# Substitutions in a minibinder against a Mastigocoleus DUF1830 protein

The target is a DUF1830 domain-containing protein from Mastigocoleus.

Target sequence: MTQKFQAGQIVYLQEGDTRLYAEVIQVVASRQLCWVRPLFLEVKSGDEEPQITGLQEAFDLLWSISLFYPALDVEVINSICQISQEGSKSEMTPSICKQKLNEFIHRVWQSQKNANLSDEK

Starting binder: SEEYLERLASNIISLLTSVILFAEADEEKAEEEIEEAYKIIYNLLKRNGISEKITEEVIKKLKEFVKRDDFDAVLKNADEFANELKPILEESQ

Computed backbone of the complex, before any changes:
Amino acid sequence: MTQKFQAGQIVYLQEGDTRLYAEVIQVVASRQLCWVRPLFLEVKSGDEEPQITGLQEAFDLLWSISLFYPALDVEVINSICQISQEGSKSEMTPSICKQKLNEFIHRVWQSQKNANLSDEK
Amino acid sequence: SEEYLERLASNIISLLTSVILFAEADEEKAEEEIEEAYKIIYNLLKRNGISEKITEEVIKKLKEFVKRDDFDAVLKNADEFANELKPILEESQ
């Protein structure tokens, strides 16, 4: 048994140098699934400031609870404020948000697939 | 609205693909997880006021997607599958 999450809680999943931060919408405890709504991607390379991409226009996910960790409020508040201010910048259409989230999903899937192959063979 | 329906269709497809993505290792477990996804989607549609008839059409369409395509194709073409659901959902308006 790992984490027990609640609706409204902010969680993250990390793959490589990228974290997906999301809000828990609902927990499906019978199957250990968590319905989450993406908030943003955070890419941190070395000691440089993280790059933040808002994902509020993309789509929700239903994934295993075991993939997520709880986020601290301080980790999230500044990023949310930054995304709101940058909303006046051009470029972030719903189509681009969906594309970036799909790219992250594919990387998570490849990482899980590679781990399984290494373990079995 | 159009944004609402597009988001609902994307969420339905995403919920289905999420289960497929992580259930591949064990066929029997995969079947159980996919059946749970159909239940979750059914309840999502009910909460959004979608009629029983339209909900059944959506579930039938999702089962067609799973039968016709492999898991990689479903993940790569999620937007196309969501676009196929959108007209069905529009009839609920």
């Amino acid at each position: 048994m790992t984490q027990k999450f609640q609706a409204g809680q902010i969680v993250y999943l990390q793959e490589g140098d990228t974290r997906l931060y999301a809000e828990v919408i609902q927990v499906v405890a019978s199957r250990q699934l968590c319905w989450v709504r993406p908030l943003f991607l955070e890419v941190k390379s070395g000691d440089e400031e993280p790059q933040i991409t808002g994902l509020q226009e993309a789509f929700d996910l239903l994934w295993s609870i075991s993939l997520f960790y709880p986020a601290l409020d301080v980790e999230v508040i500044n990023s949310i404020c930054q995304i709101s201010q940058e909303g006046s910048k051009s470029e972030m259409t719903p189509s681009i948000c969906k594309q970036k989230l799909n790219e992250f999903i594919h990387r998570v899937w490849q990482s899980q697939k590679n781990a399984n192959l290494s373990d079995e063979k | 609205s159009e944004e609402y329906l597009e988001r609902l269709a994307s969420n339905i497809i995403s919920l289905l693909t999420s289960v497929i993505l992580f259930a591949e290792a064990d066929e029997e477990k995969a079947e159980e997880e996919i059946e749970e996804a159909y239940k979750i989607i059914y309840n999502l549609l009910k909460r959004n006021g979608i009629s029983e008839k339209i909900t059944e059409e959506v579930i039938k369409k999702l089962k067609e997607f799973v039968k016709r395509d492999d898991f990689d194709a479903v993940l790569k073409n999620a937007d196309e599958f969501a676009n196929e659901l959108k007209p069905i959902l529009e009839e609920s308006q």

Every structure and every effect on binding described here is a computational prediction, not a measurement.

## Helices 1 and 2 against the target's strands and loop

The variant carrying N11D and S18T is classed as affinity-reducing in the prediction. In the incumbent, the best design so far, binder Asn11 hydrogen-bonds to target Asp60, including its backbone. Binder Ser18 bonds to the backbone of target Leu62 and rests against Leu62 and Trp63. The variant has no reliable bound pose. Aspartate could repel Asp60, and threonine's extra methyl could crowd the strand, but their effects cannot be separated.

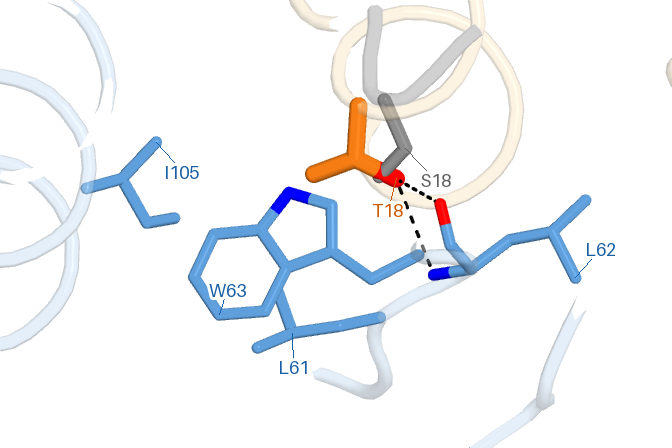
S18T beside target Leu61, Leu62 and Trp63, with the old side chain gray, the new one orange and target residues blue. These views use one predicted model apiece and draw its polar contacts as dashes; the text follows the consensus of the predictions, so the two can differ.

L44W likely makes a poorer binder than the incumbent. Leu44, on binder helix 2, lies against target Trp35, and with tryptophan in its place the complex cannot be modelled confidently. Both side chains are hydrophobic, so the larger ring may simply fit badly.

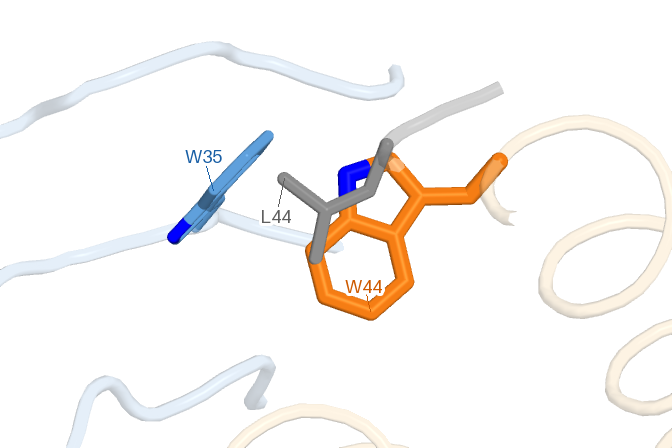
L44W beside target Trp35.

With E36Q and I40Q, the binder is predicted to end up binding worse. On helix 2, Glu36 leans on target Arg31, while Ile40 meets target Val28 and Leu62. No dependable pose emerges. The pair removes a negative charge near an arginine and puts a polar amide on a hydrophobic patch, and either could be responsible.

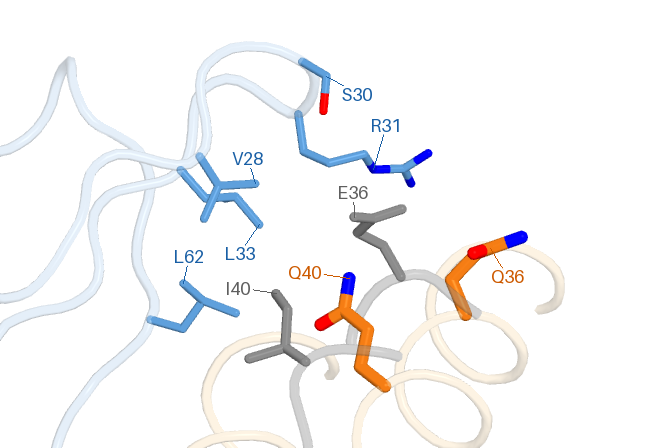
E36Q and I40Q near target Val28, Arg31, Leu33 and Leu62.

## The edges of the interface

When R7M and L75V are combined, predicted binding worsens. Binder Arg7, on helix 1, has no consistent target partner at this stage, whereas Leu75, on helix 4, touches target Trp109. The variant's placement is uncertain. A shorter valine might fail to reach the tryptophan or be less comfortable in a helix, though the lost arginine may also matter.

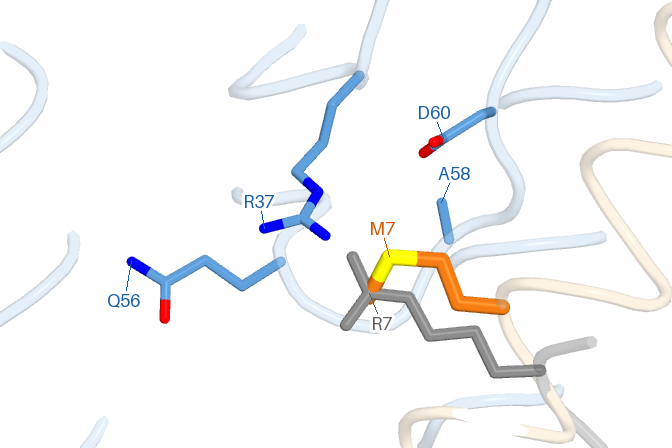
R7M near target Arg37, Gln56, Ala58 and Asp60.

The variant with E24Y and R47T is expected to bind less tightly than the incumbent. Glu24 sits in a binder loop without lasting target contact, and Arg47, on helix 2, hydrogen-bonds to target Gln26. Again there is no trustworthy pose. Threonine is probably too short to keep that bond, but the new tyrosine cannot be ruled out as a cause.

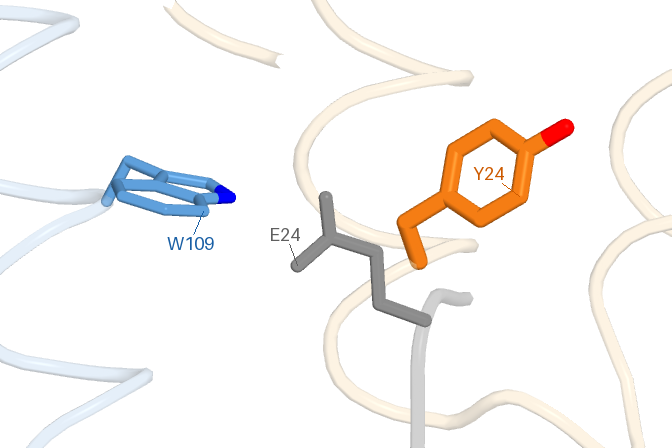
E24Y near target Trp109.

## Helix 1 and its neighbours, from Phe59 to Trp109

If S18E is made, the binder is predicted to bind worse. Serine's small hydroxyl-bearing side chain bonds to the backbone of target Leu62, close to Trp63, and the glutamate variant finds no convincing placement. A long, charged side chain probably suits neither the space nor its hydrophobic surroundings.

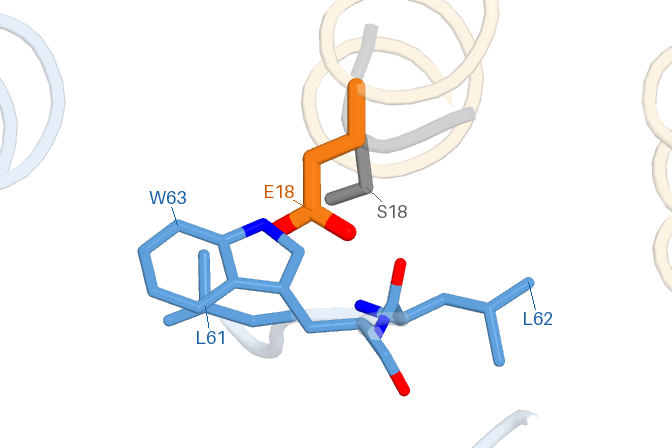
S18E laid onto the earlier design's pose, beside target Leu61, Leu62 and Trp63.

F22E falls in the affinity-reducing class, as computed. Binder Phe22 nestles among target Trp63, Leu67, Val108 and Gln112, a largely nonpolar site well suited to an aromatic ring. With glutamate, the pose becomes unreliable, plausibly because the ring's packing is traded for a charge that is costly to bury.

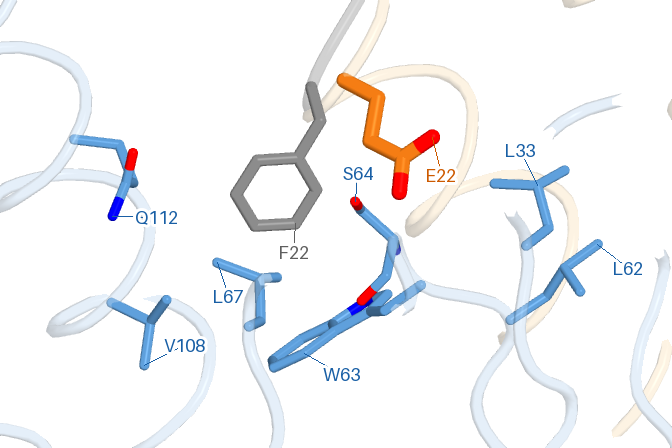
F22E laid onto the earlier design's pose, among target Trp63, Leu67, Val108 and Gln112.

S10D likely gives a far better binder than the incumbent. Ser10, on helix 1, only grazes target Phe59 and Lys98, whereas aspartate forms a salt bridge with Lys98. Elsewhere, binder Asn11 now touches Phe59, Asn43 hydrogen-bonds to target Gln26, and Arg47 rests on target Trp35, although Ser18 stops packing against Leu62. Pairing with a nearby lysine is the likeliest source of the gain. This variant becomes the incumbent.

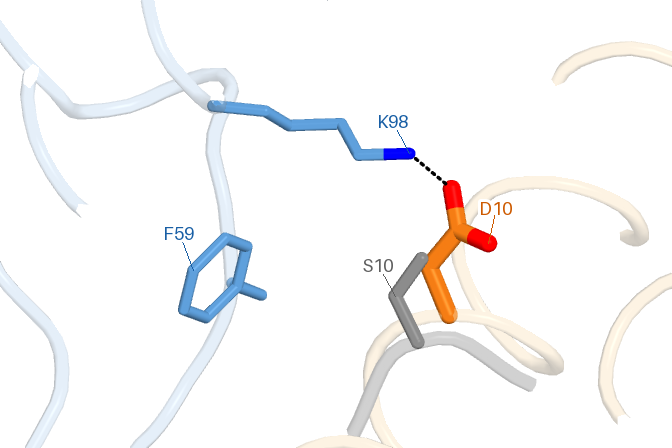
S10D beside target Phe59 and Lys98.

As for S18G, the modelled binder ends up binding far worse. In the incumbent, Ser18 touches target Leu61 and retains its bond to the Leu62 backbone. Glycine offers no side chain for either role, tends to loosen a helix, and leaves no credible pose. Together with the glutamate result, this suggests a need for a side chain that is both small and able to donate a hydrogen bond.

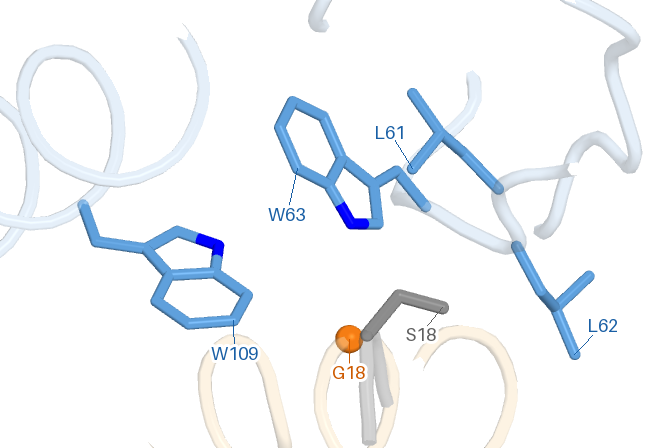
S18G near target Leu61, Leu62, Trp63 and Trp109.

With F71A, predicted binding worsens sharply. Phe71, on binder helix 4, lies against target Trp109, but alanine keeps no regular contact. Binder Phe22 also parts from Trp109 and Gln112, and Ile40 from target Val28, while Ser18 regains Leu62. These scattered changes suggest that the large ring helps position the binder as well as touching the target.

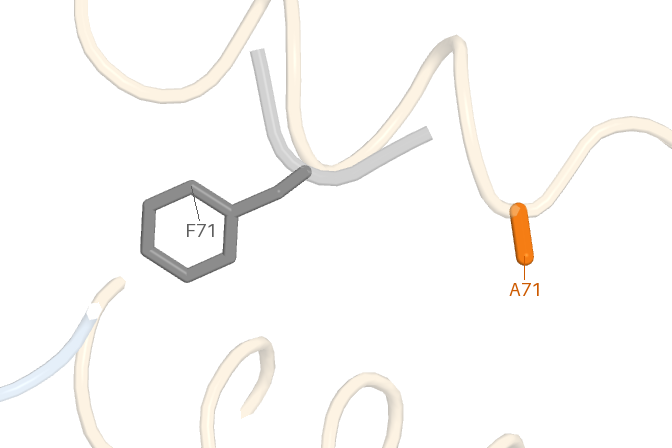
F71A, with the old binder laid onto the new pose and no target residue close enough to be drawn.

The S14N variant is computed to bind far less tightly than the incumbent. Binder Ser14 rests on target Phe59 and hydrogen-bonds to the backbone of Asp60. Asparagine keeps the packing but loses the bond, and the link from binder Asn43 to target Gln26 also disappears. Polarity alone seems insufficient here, since the donor must sit at the right distance and angle.

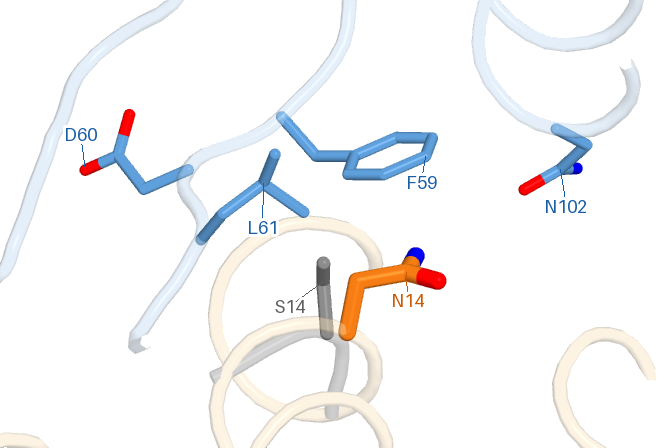
S14N beside target Phe59, Asp60 and Leu61.

If V19P and F71T are made together, the binder is expected to bind far worse. Proline still touches target Leu62, as valine does, and threonine still touches Trp109, though binder Ser18 loses Leu61. The contacts explain little of so large a drop. Proline may distort helix 1, and threonine, like alanine, lacks the bulk of Phe71, but this variant cannot apportion the blame.

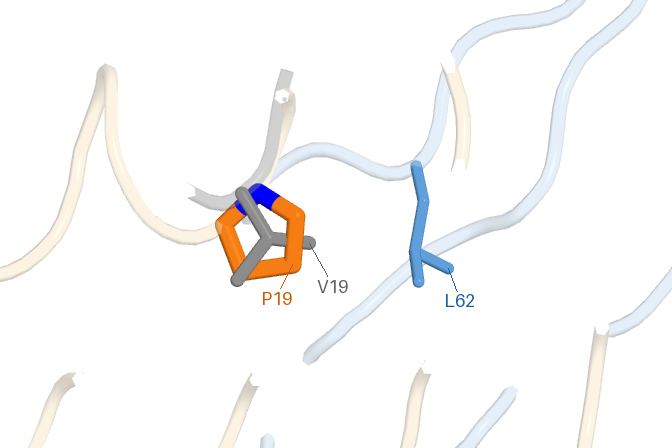
V19P beside target Leu62.

## Helix 2 near Arg31 and Trp35, and helix 1 near Asp60 and Trp109

The pair E32P and E36A is classed as affinity-enhancing in the prediction. Binder Glu32 gives up its salt bridge with target Arg31, although proline still rests against that residue. Glu36 packs against target Val28 and Arg31, while alanine only brushes that area. Binder Glu33 now takes over the salt bridge and touches target Leu33, while Asn11 loses target Phe59 and Phe22 loses Val108.

The smaller side chains may let helix 2 settle differently, and proline is generally tolerated better near a helix's start than in its middle. Neither substitution can be credited alone, and both join S10D in the incumbent.

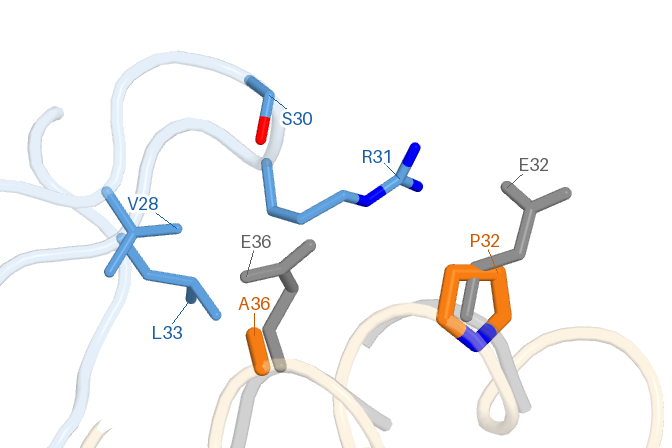
E32P and E36A near target Val28, Ser30, Arg31 and Leu33.

N11T likely yields a far poorer binder than the incumbent. Binder Asn11 lies against target Asp60 and bonds to its backbone, and the threonine variant cannot be placed with confidence. The amide probably supplies a donor that threonine cannot position and that the earlier aspartate lacks altogether.

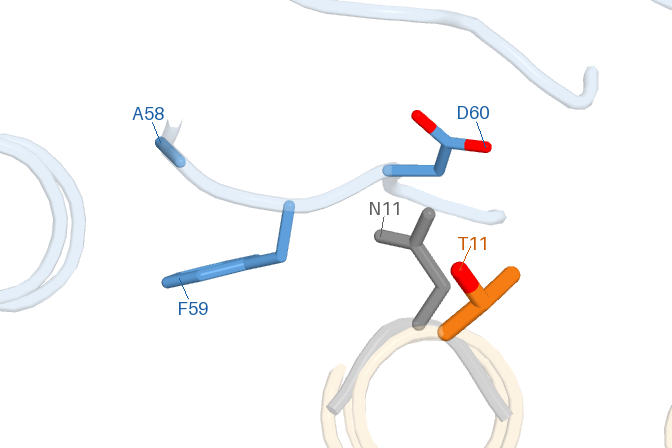
N11T beside target Ala58, Phe59 and Asp60.

With E33D, the binder ends up binding better, according to the prediction. Aspartate preserves both the salt bridge with target Arg31 and the contact with target Leu33. Farther away, binder Ser18 gains packing and a backbone hydrogen bond with target Trp63. The local contacts do not explain the improvement, though the shorter acid may let the binder sit closer. E33D is carried forward in the incumbent.

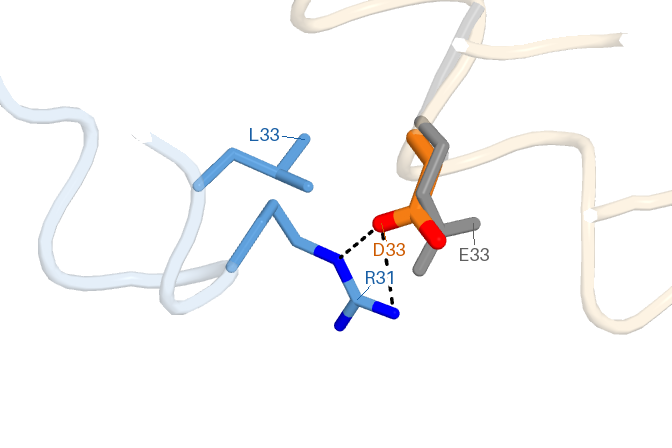
E33D beside target Arg31 and Leu33.

For L44N, predicted binding worsens greatly. Leucine's contact with target Trp35 is gone, asparagine merely skims target Asp60, and the binder shifts. Binder Arg47 comes near the like-charged target Arg37, Leu15 leaves Trp35, and Ser18 loses Leu61 and its backbone bond to Trp63. With both tryptophan and asparagine disfavored, position 44 appears to need a medium-sized hydrophobic side chain.

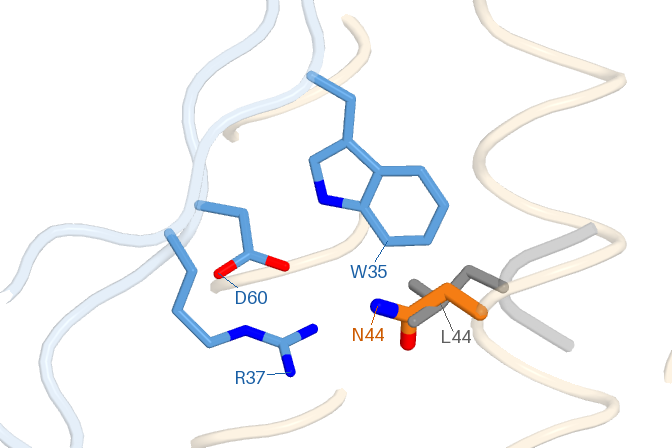
L44N near target Trp35, Arg37 and Asp60.

The L21Q variant is predicted to bind about as tightly as the incumbent. On helix 1, glutamine lies against target Trp109 just as leucine does, although binder Ser18 loses its packing and backbone bond with Trp63. The position may be exposed enough to accept a polar tip. The incumbent keeps Leu21.

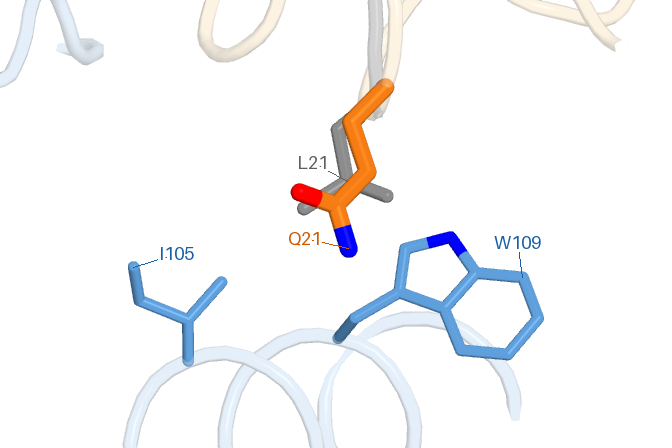
L21Q near target Ile105 and Trp109.

## The interface as a whole

The best design carries S10D, E32P, E33D and E36A. Its interface is confidently modelled, and it is predicted to bind far better than the starting binder.

Final sequence: SEEYLERLADNIISLLTSVILFAEADEEKAEPDIEAAYKIIYNLLKRNGISEKITEEVIKKLKEFVKRDDFDAVLKNADEFANELKPILEESQ

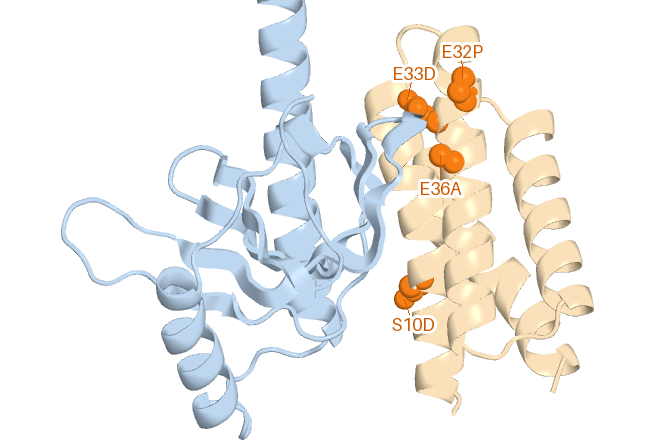
The final complex, with the target pale blue, the binder pale orange and side chains that differ from the start shown as orange spheres.

The predictions favor precisely sized hydrogen-bond donors along binder helix 1: Asn11 and Ser14 for the backbone of target Asp60, and Ser18 for that of Leu62. They also favor acids facing the target's basic residues, with Asp10 at Lys98 and Asp33 at Arg31, the latter alongside Pro32 and Ala36, tested only as a pair. Binder Arg7 pairs with target Glu57 in the final model, though its contribution is never isolated.

Around these polar contacts, the predictions favor fitted hydrophobic packing: binder Phe22 among target Trp63, Val108 and Trp109, Leu44 on Trp35, and a bulky Phe71 on helix 4. Binder Leu15, Val19 and Ile40 cover target Leu62, while position 21 accepts leucine or glutamine. They argue against acids at binder positions 18 and 22, resizing the donors, shrinking Phe71, or making position 44 much bulkier or polar.